# Mutating a nanobody at the helical surface of Shewanella FliT

The starting design was a 113-residue nanobody (VHH) modelled against helices of FliT, the flagellar chaperone for FliD, from an unclassified Shewanella. All structures and binding outcomes here are predictions, with no experimental measurements behind them.

Target sequence: MQNIIEQLADVNNNILLVLEKIDKLIPDDEESALLVSELQTFIDQRETCLQALVIDDEFTDADFLLKQQHLTQQIMTQASKVMAECQTRIQGNKNTNRQISAYKAIESNR

Starting nanobody: QVQLVESGGGLVQPGRSLRLSCAASGYTISYNTLAWYRQAPGKQRELVASINSQGDTMYADSVKGRFTISRDNGKNTVYLQMNSLKPEDTAVYYCNVLAADYWGQGTQVTVSS

A model of the two together, with the target as the first chain:
Amino acid sequence: MQNIIEQLADVNNNILLVLEKIDKLIPDDEESALLVSELQTFIDQRETCLQALVIDDEFTDADFLLKQQHLTQQIMTQASKVMAECQTRIQGNKNTNRQISAYKAIESNR
Amino acid sequence: QVQLVESGGGLVQPGRSLRLSCAASGYTISYNTLAWYRQAPGKQRELVASINSQGDTMYADSVKGRFTISRDNGKNTVYLQMNSLKPEDTAVYYCNVLAADYWGQGTQVTVSS
Repeated sequence: MQNIIEQLADVNNNILLVLEKIDKLIPDDEESALLVSELQTFIDQRETCLQALVIDDEFTDADFLLKQQHLTQQIMTQASKVMAECQTRIQGNKNTNRQISAYKAIESNR
Repeated sequence: QVQLVESGGGLVQPGRSLRLSCAASGYTISYNTLAWYRQAPGKQRELVASINSQGDTMYADSVKGRFTISRDNGKNTVYLQMNSLKPEDTAVYYCNVLAADYWGQGTQVTVSS
């Protein structure tokens, strides 16, 4: 329980840091591709943490889950913005579109 | 309080090998991509190798087949094995946590006759 909450806090911070870095990056196609892949990995890690909390019968903090839902919406909004700007700079990066679609699918399963 | 400490650099002759280590403290690297960069005097920093949380690796063309990146999550450490060193590999080598932009102070590698 506490370990999952701590992991969730860490991954939330890592998502925000990587989004900020992608936004600031002067284009280097290899570094951009690595950062987009890293973002997807963190989103997957975040989903795993949230799923573990949702199925935990002893976890009853509904306010915490509502805050995570709000944060999911903020992350999705910022990720879409950053990936669209990155795609414009790199011109049509298919991987960026795939990452956005995967993130939307993860949110829909909640 | 995050620290990354590179070690293992030195002066070596062409064709020799070095193994760099990067030990992290204040940060658990298990879930992150780690990278080695290098910067020669007067040049831009360049990505040399990366290894993600699943163990997948990527290498710059200039080092493919000669360098190998690896990680030991139990020791919170990432390594760069550098074989068949060339004078062109002379640089300060930095390790980096890709997403968090954490950097070490670097370790000097000099390849000279």

Residues are numbered sequentially along each chain, not by an antibody scheme. In the binder's CDR1, Tyr27 hydrogen-bonded to target Asn14, Thr33 hydrogen-bonded to target Glu38, and Tyr31 lay against target Gln45. Framework Tyr37 hydrogen-bonded to target Glu31, and Met58 in CDR2 rested on target Leu34. In CDR3, Leu98 met target Leu34 and Leu35, Ala99 met target Val18 and Phe42, and Asp101 formed a salt bridge with target Lys21.

Each trial mutated the incumbent, the best design so far, and was compared with it.

## Trial 1

The binder bearing serine 50 to tyrosine in CDR2 and leucine 98 to arginine in CDR3 was predicted to bind better than the starting design, and became the incumbent. Leu98 had lain against target Leu34 and Leu35, its backbone hydrogen-bonded to Lys21. Arg98 stayed against Leu34 and formed salt bridges with target Glu31 and Glu38, plausibly suiting a site where acidic groups flank a hydrophobic patch. Tyr50 covered the same leucine, which Ser50 had only grazed.

The pose also shifted: binder Met58 left target Leu34, and the backbone of binder Ala100 gained a hydrogen bond to target Asn14.

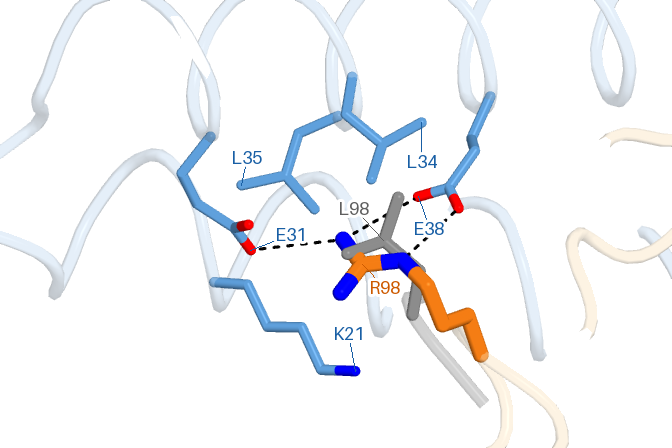
Leucine 98 to arginine near target Lys21, Glu31, Leu34, Leu35 and Glu38, with the old side chain gray, the new one orange and target residues blue. Here and below, any dashes link polar atoms that lie close in one sampled model; the discussion ignores those that don't recur across predictions.

## Trial 2

The variant with serine 30 to lysine in CDR1 and alanine 99 to valine was superior to the incumbent in predicted binding, and both mutations were carried forward. Ala99 had by now been touching target Asn14 and Phe42. Val99 also reached Leu17, Val18 and Glu38, suggesting that it filled a partly hydrophobic space more completely. Lys30 only brushed target Gln7, where Ser30 had made no steady contact, and its contribution was not isolated. Binder Tyr31 gained contact with target Gln7, and Asp101 regained its salt bridge to target Lys21.

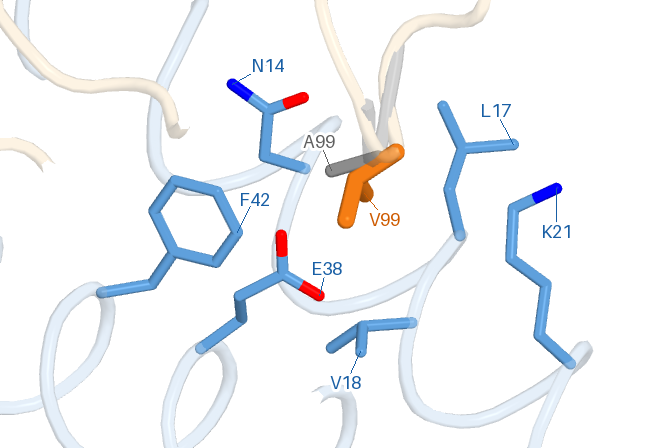
Alanine 99 to valine among target Asn14, Leu17, Val18, Lys21, Glu38 and Phe42.

## Trial 3

With tyrosine 27 to phenylalanine and tyrosine 50 to tryptophan, predicted affinity held about steady, and the incumbent stayed. Tyr27 had rested against target Asp10 and hydrogen-bonded to Asn14. Phe27, lacking the hydroxyl, merely skimmed target Gln2, while Trp50 still covered target Leu34. In the shifted pose, binder Tyr31 traded target Gln7 for Thr41, and binder Ser53 hydrogen-bonded to that threonine. These new contacts may have offset the losses.

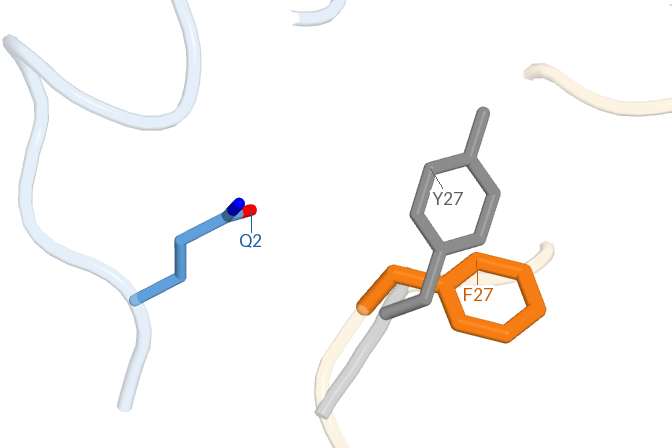
Tyrosine 27 to phenylalanine near target Gln2, with the old binder laid onto the new pose.

## Trial 4

The binder bearing tyrosine 27 to serine and tyrosine 50 to isoleucine was predicted to bind worse than the incumbent. Ile50 kept contact with target Leu34, but Ser27 was apparently too short to reach target Asp10 or Asn14. Binder Asn32 also left target Phe42, Thr33 lost its hydrogen bond to target Glu38, and the Asp101 salt bridge disappeared.

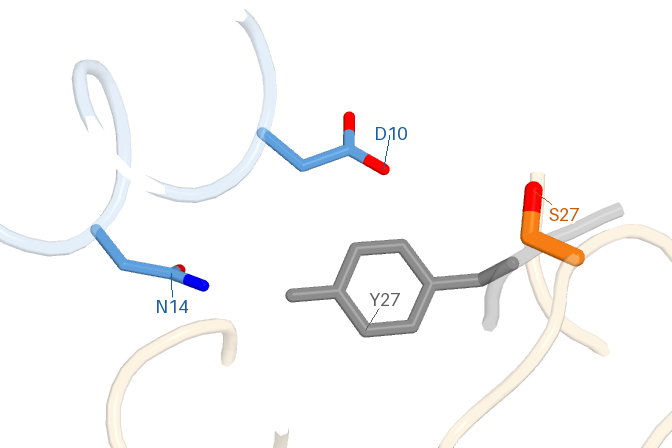
Tyrosine 27 to serine near target Asp10 and Asn14.

## Trial 5

The variant with tyrosine 27 to asparagine and valine 99 to leucine was far inferior to the incumbent in computed binding. Asn27 hydrogen-bonded to target Asp10 but not to Asn14. Leu99 kept target Val18, Glu38 and Phe42 while losing Asn14 and Leu17, and the binder's Asp101 salt bridge broke. Leucine branches farther from the backbone than valine and may have fitted less well, although either mutation could have driven the loss.

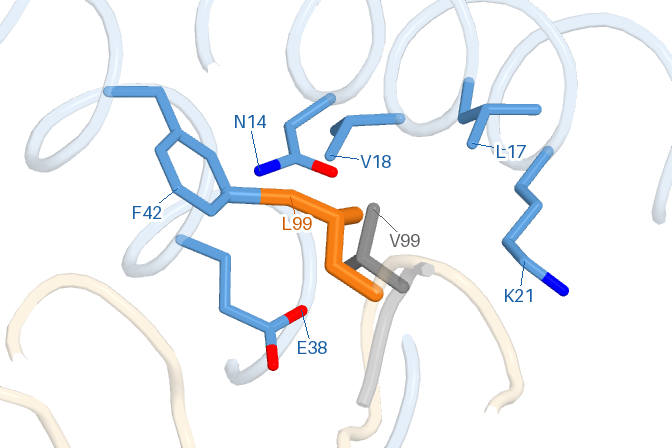
Valine 99 to leucine among target Asn14, Leu17, Val18, Lys21, Glu38 and Phe42.

## Trial 6

With tyrosine 27 to arginine and tyrosine 50 to phenylalanine, predicted affinity fell. Arg27 formed a salt bridge with target Asp10 but gave up the hydrogen bond to Asn14, and Phe50 remained against target Leu34. Binder Tyr31 lost target Gln7, and Asn32 lost target Phe42. The new charge pair apparently did not compensate for these losses along CDR1.

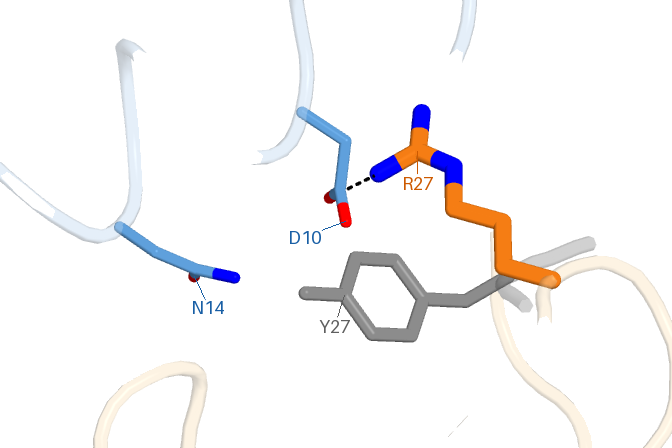
Tyrosine 27 to arginine near target Asp10 and Asn14.

## Trial 7

The binder bearing tyrosine 31 to leucine and arginine 98 to leucine was predicted to bind far worse than the incumbent. No reliable bound structure emerged, so new contacts could not be assigned. The mutations removed both the tyrosine that had spanned target Gln7 and Gln45 and the positive charge that had paired with target Glu31 and Glu38.

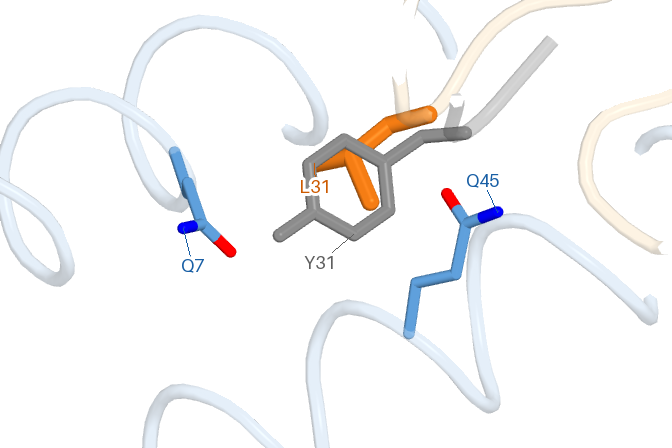
Tyrosine 31 to leucine, with target Gln7 and Gln45.

## Trial 8

The variant with tyrosine 50 to aspartate and arginine 98 to methionine was far inferior to the incumbent in predicted binding, and could not be placed with confidence. Methionine is long and flexible like arginine but cannot form salt bridges with target Glu31 and Glu38. Aspartate also replaced the ring over target Leu34 with a negative charge, probably a poor match for this acidic neighborhood.

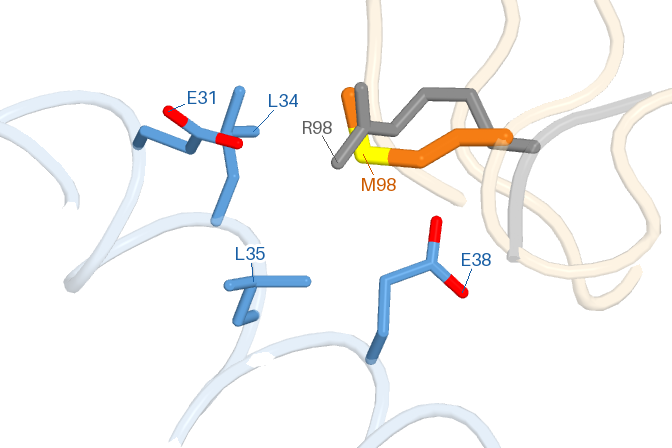
Arginine 98 to methionine, with target Glu31, Leu34, Leu35 and Glu38.

## Trial 9

With tyrosine 27 to threonine alone, predicted affinity dropped. Thr27 made no steady contact where tyrosine had engaged target Asp10 and Asn14. As in the serine variant, binder Asn32 left target Phe42 and Asp101 parted from target Lys21. A short side chain here therefore seemed to loosen other parts of the interface too.

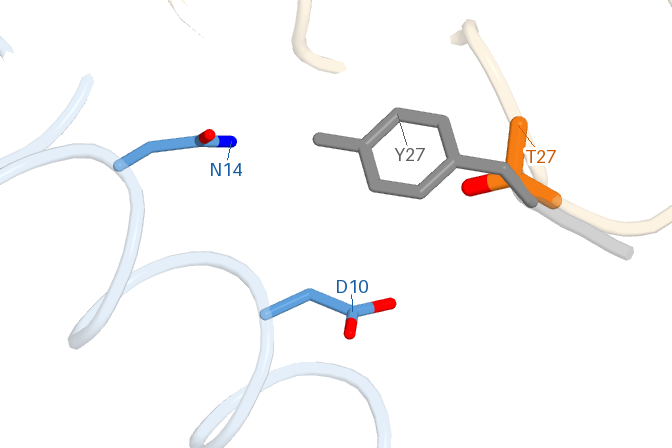
Tyrosine 27 to threonine near target Asp10 and Asn14.

## Trial 10

The binder bearing only arginine 98 to leucine was predicted to bind far worse than the incumbent, and yielded no dependable pose. This mutation was thus sufficient to reproduce the outcome of trial 7. Leucine could in principle still meet target Leu34, so the likeliest cause was the loss of the salt bridges to target Glu31 and Glu38.

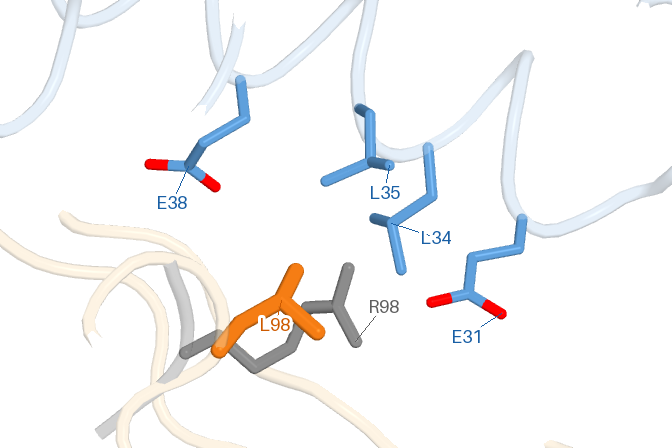
Arginine 98 to leucine, with target Glu31, Leu34, Leu35 and Glu38.

## Trial 11

The variant with tyrosine 50 to arginine and valine 99 to serine was inferior to the incumbent in modelled binding. Arg50 stayed against target Leu34 and added a salt bridge to Glu30, and binder Thr28 gained hydrogen bonds to target Gln2. However, the small, polar Ser99 retained only target Phe42 from valine's contacts. Binder Tyr31 moved from target Gln7 to Thr41, and the Asp101 salt bridge was lost. Poorer hydrophobic packing may have outweighed the polar gains.

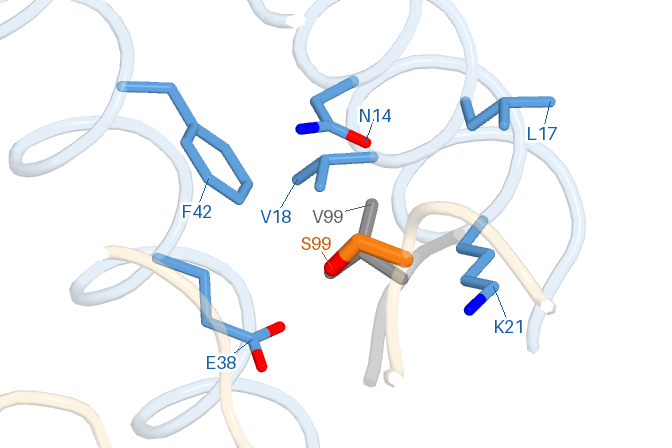
Valine 99 to serine among target Asn14, Leu17, Val18, Lys21, Glu38 and Phe42.

## Trial 12

With tyrosine 31 to leucine and valine 99 to isoleucine, predicted affinity was essentially unchanged, and the incumbent stayed. Leu31 lost the hydrogen bond to target Gln7 but still lay against Gln7 and Gln45 and kept the backbone hydrogen bond to Gln45. Ile99 preserved valine's contacts and also reached target Lys21. Isoleucine shares valine's branch at the beta carbon, which may explain why it kept contacts that Leu99 had lost.

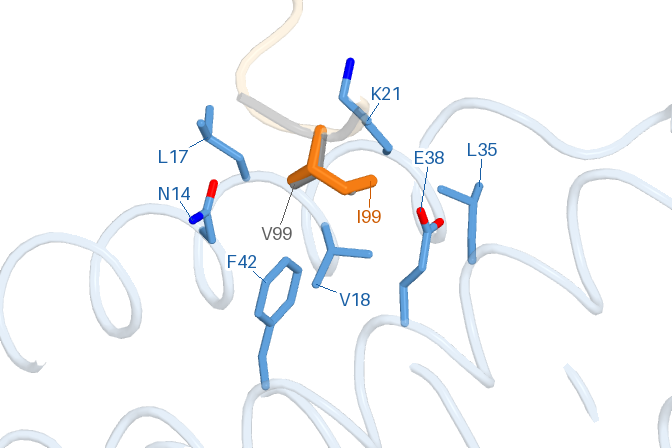
Valine 99 to isoleucine among target Asn14, Leu17, Val18, Lys21, Leu35, Glu38 and Phe42.

## Trial 13

The binder bearing serine 53 to histidine in CDR2 was predicted to bind about as well as the incumbent and was not carried forward. Ser53 had hydrogen-bonded to target Gln45, whereas the larger His53 leaned on target Thr41. Binder Tyr31 also moved from target Gln7 to Thr41, and Val99 lost target Leu17. The exchanges appeared roughly to cancel.

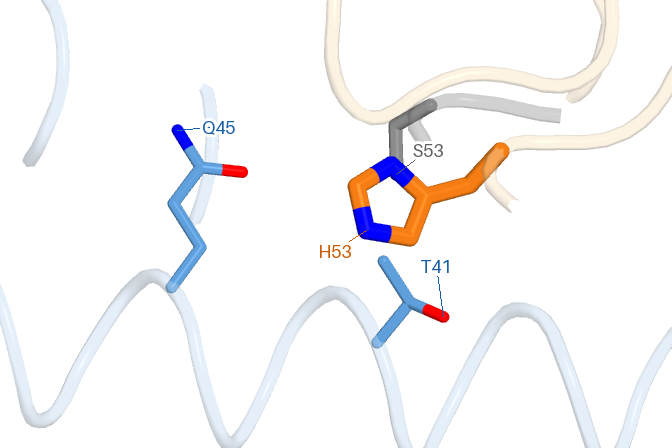
Serine 53 to histidine near target Thr41 and Gln45.

## Trial 14

The variant with asparagine 32 to histidine and threonine 33 to asparagine, both in CDR1, was inferior to the incumbent in predicted binding. His32 hydrogen-bonded to target Asp10 instead of resting against Phe42. Asn33 preserved the hydrogen bond to target Glu38, and both it and binder Tyr50 packed against that glutamate. However, binder Tyr27 lost its bond to target Asn14 and the Asp101 salt bridge broke, which may have cost more than was gained.

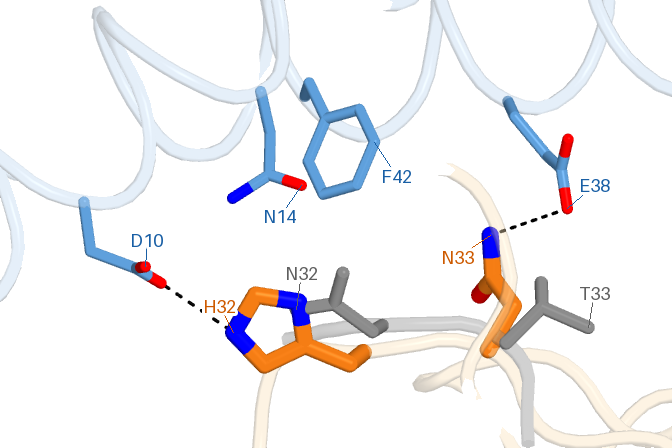
Asparagine 32 to histidine and threonine 33 to asparagine, with target Asp10, Asn14, Glu38 and Phe42.

## Trial 15

With tyrosine 27 to lysine, predicted affinity held about level, and the incumbent stayed. Lys27 replaced tyrosine's contacts with target Asp10 and Asn14 by a salt bridge to Asp10, and the rest of the interface was undisturbed. The arginine variant of trial 6 had made the same charge pair but lost other CDR1 contacts and carried a second mutation, so the two basic residues were not directly comparable.

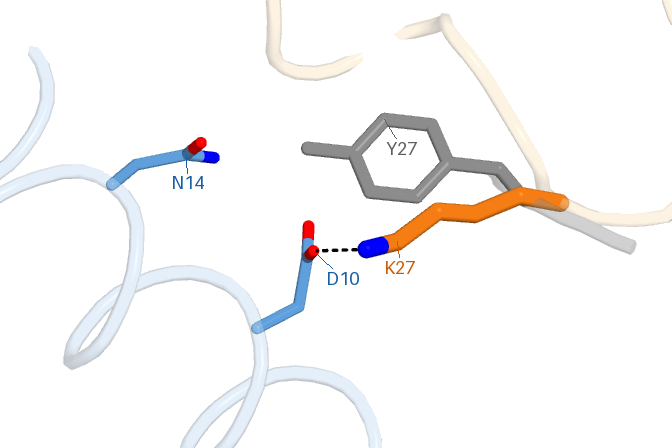
Tyrosine 27 to lysine near target Asp10 and Asn14.

## Trial 16

The binder bearing tyrosine 50 to serine and arginine 98 to leucine was predicted to bind far worse than the incumbent, with no credible bound structure. These reversions removed the ring over target Leu34 and the salt bridges to target Glu31 and Glu38. Only binder Lys30 and Val99 now differed from the starting design, suggesting that their joint benefit depended on the arrangement established in trial 1.

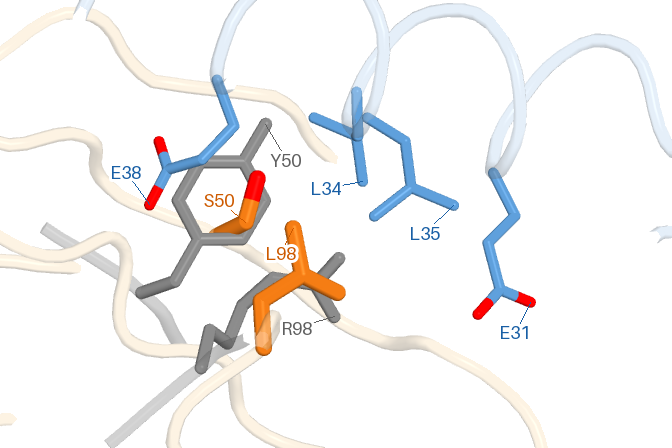
Arginine 98 to leucine and tyrosine 50 to serine, with target Glu31, Leu34, Leu35 and Glu38.

## Trial 17

The variant with methionine 58 to asparagine in CDR2 was superior to the incumbent in predicted binding and replaced it. Neither the incumbent's Met58 nor the new Asn58 touched the target steadily. Binder Tyr27 gained a hydrogen bond to target Asp10, but contacts at the mutated position did not explain the improvement.

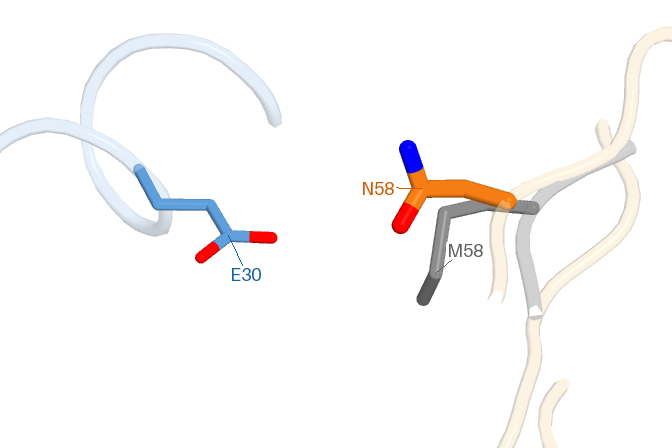
Methionine 58 to asparagine, with target Glu30.

## The final design

The best design came from trial 17 and carried Lys30, Tyr50, Asn58, Arg98 and Val99 as its mutations. It was predicted to bind far better than the starting design, with a confidently modelled interface.

Final nanobody: QVQLVESGGGLVQPGRSLRLSCAASGYTIKYNTLAWYRQAPGKQRELVAYINSQGDTNYADSVKGRFTISRDNGKNTVYLQMNSLKPEDTAVYYCNVRVADYWGQGTQVTVSS

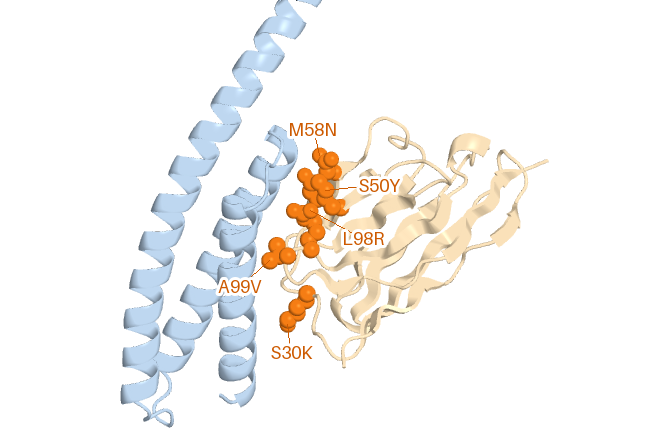
The final complex, with the target pale blue, the binder pale orange and the side chains that differ from the start as orange spheres.

## What the predictions favor against FliT

The clearest preference was for arginine at binder position 98, pairing with target Glu31 and Glu38 while lying against Leu34. Beside it, the predictions favored a beta-branched hydrophobic residue at 99, valine or possibly isoleucine, among target Asn14, Leu17, Val18 and Phe42. Binder Asp101 paired with target Lys21, a salt bridge missing from many weaker variants.

In CDR1, position 27 favored a side chain long enough to reach the target: tyrosine engaged target Asp10 and Asn14, and lysine did about as well through Asp10. Tyrosine or leucine at 31 lay against target Gln7 and Gln45, while binder Asn32 and Thr33 met target Phe42 and Glu38, respectively. In CDR2, the predictions favored a bulky residue such as tyrosine at 50, covering target Leu34, and asparagine over methionine at 58 for reasons that remained unclear.

The predictions argued most strongly against an uncharged residue at binder position 98, and also against short side chains at 27. Leucine or serine at 99, aspartate at 50, and histidine at 32 with asparagine at 33 appeared only in weaker double mutants, so their individual effects were less certain. New polar contacts generally brought no predicted gain when established ones were lost alongside them.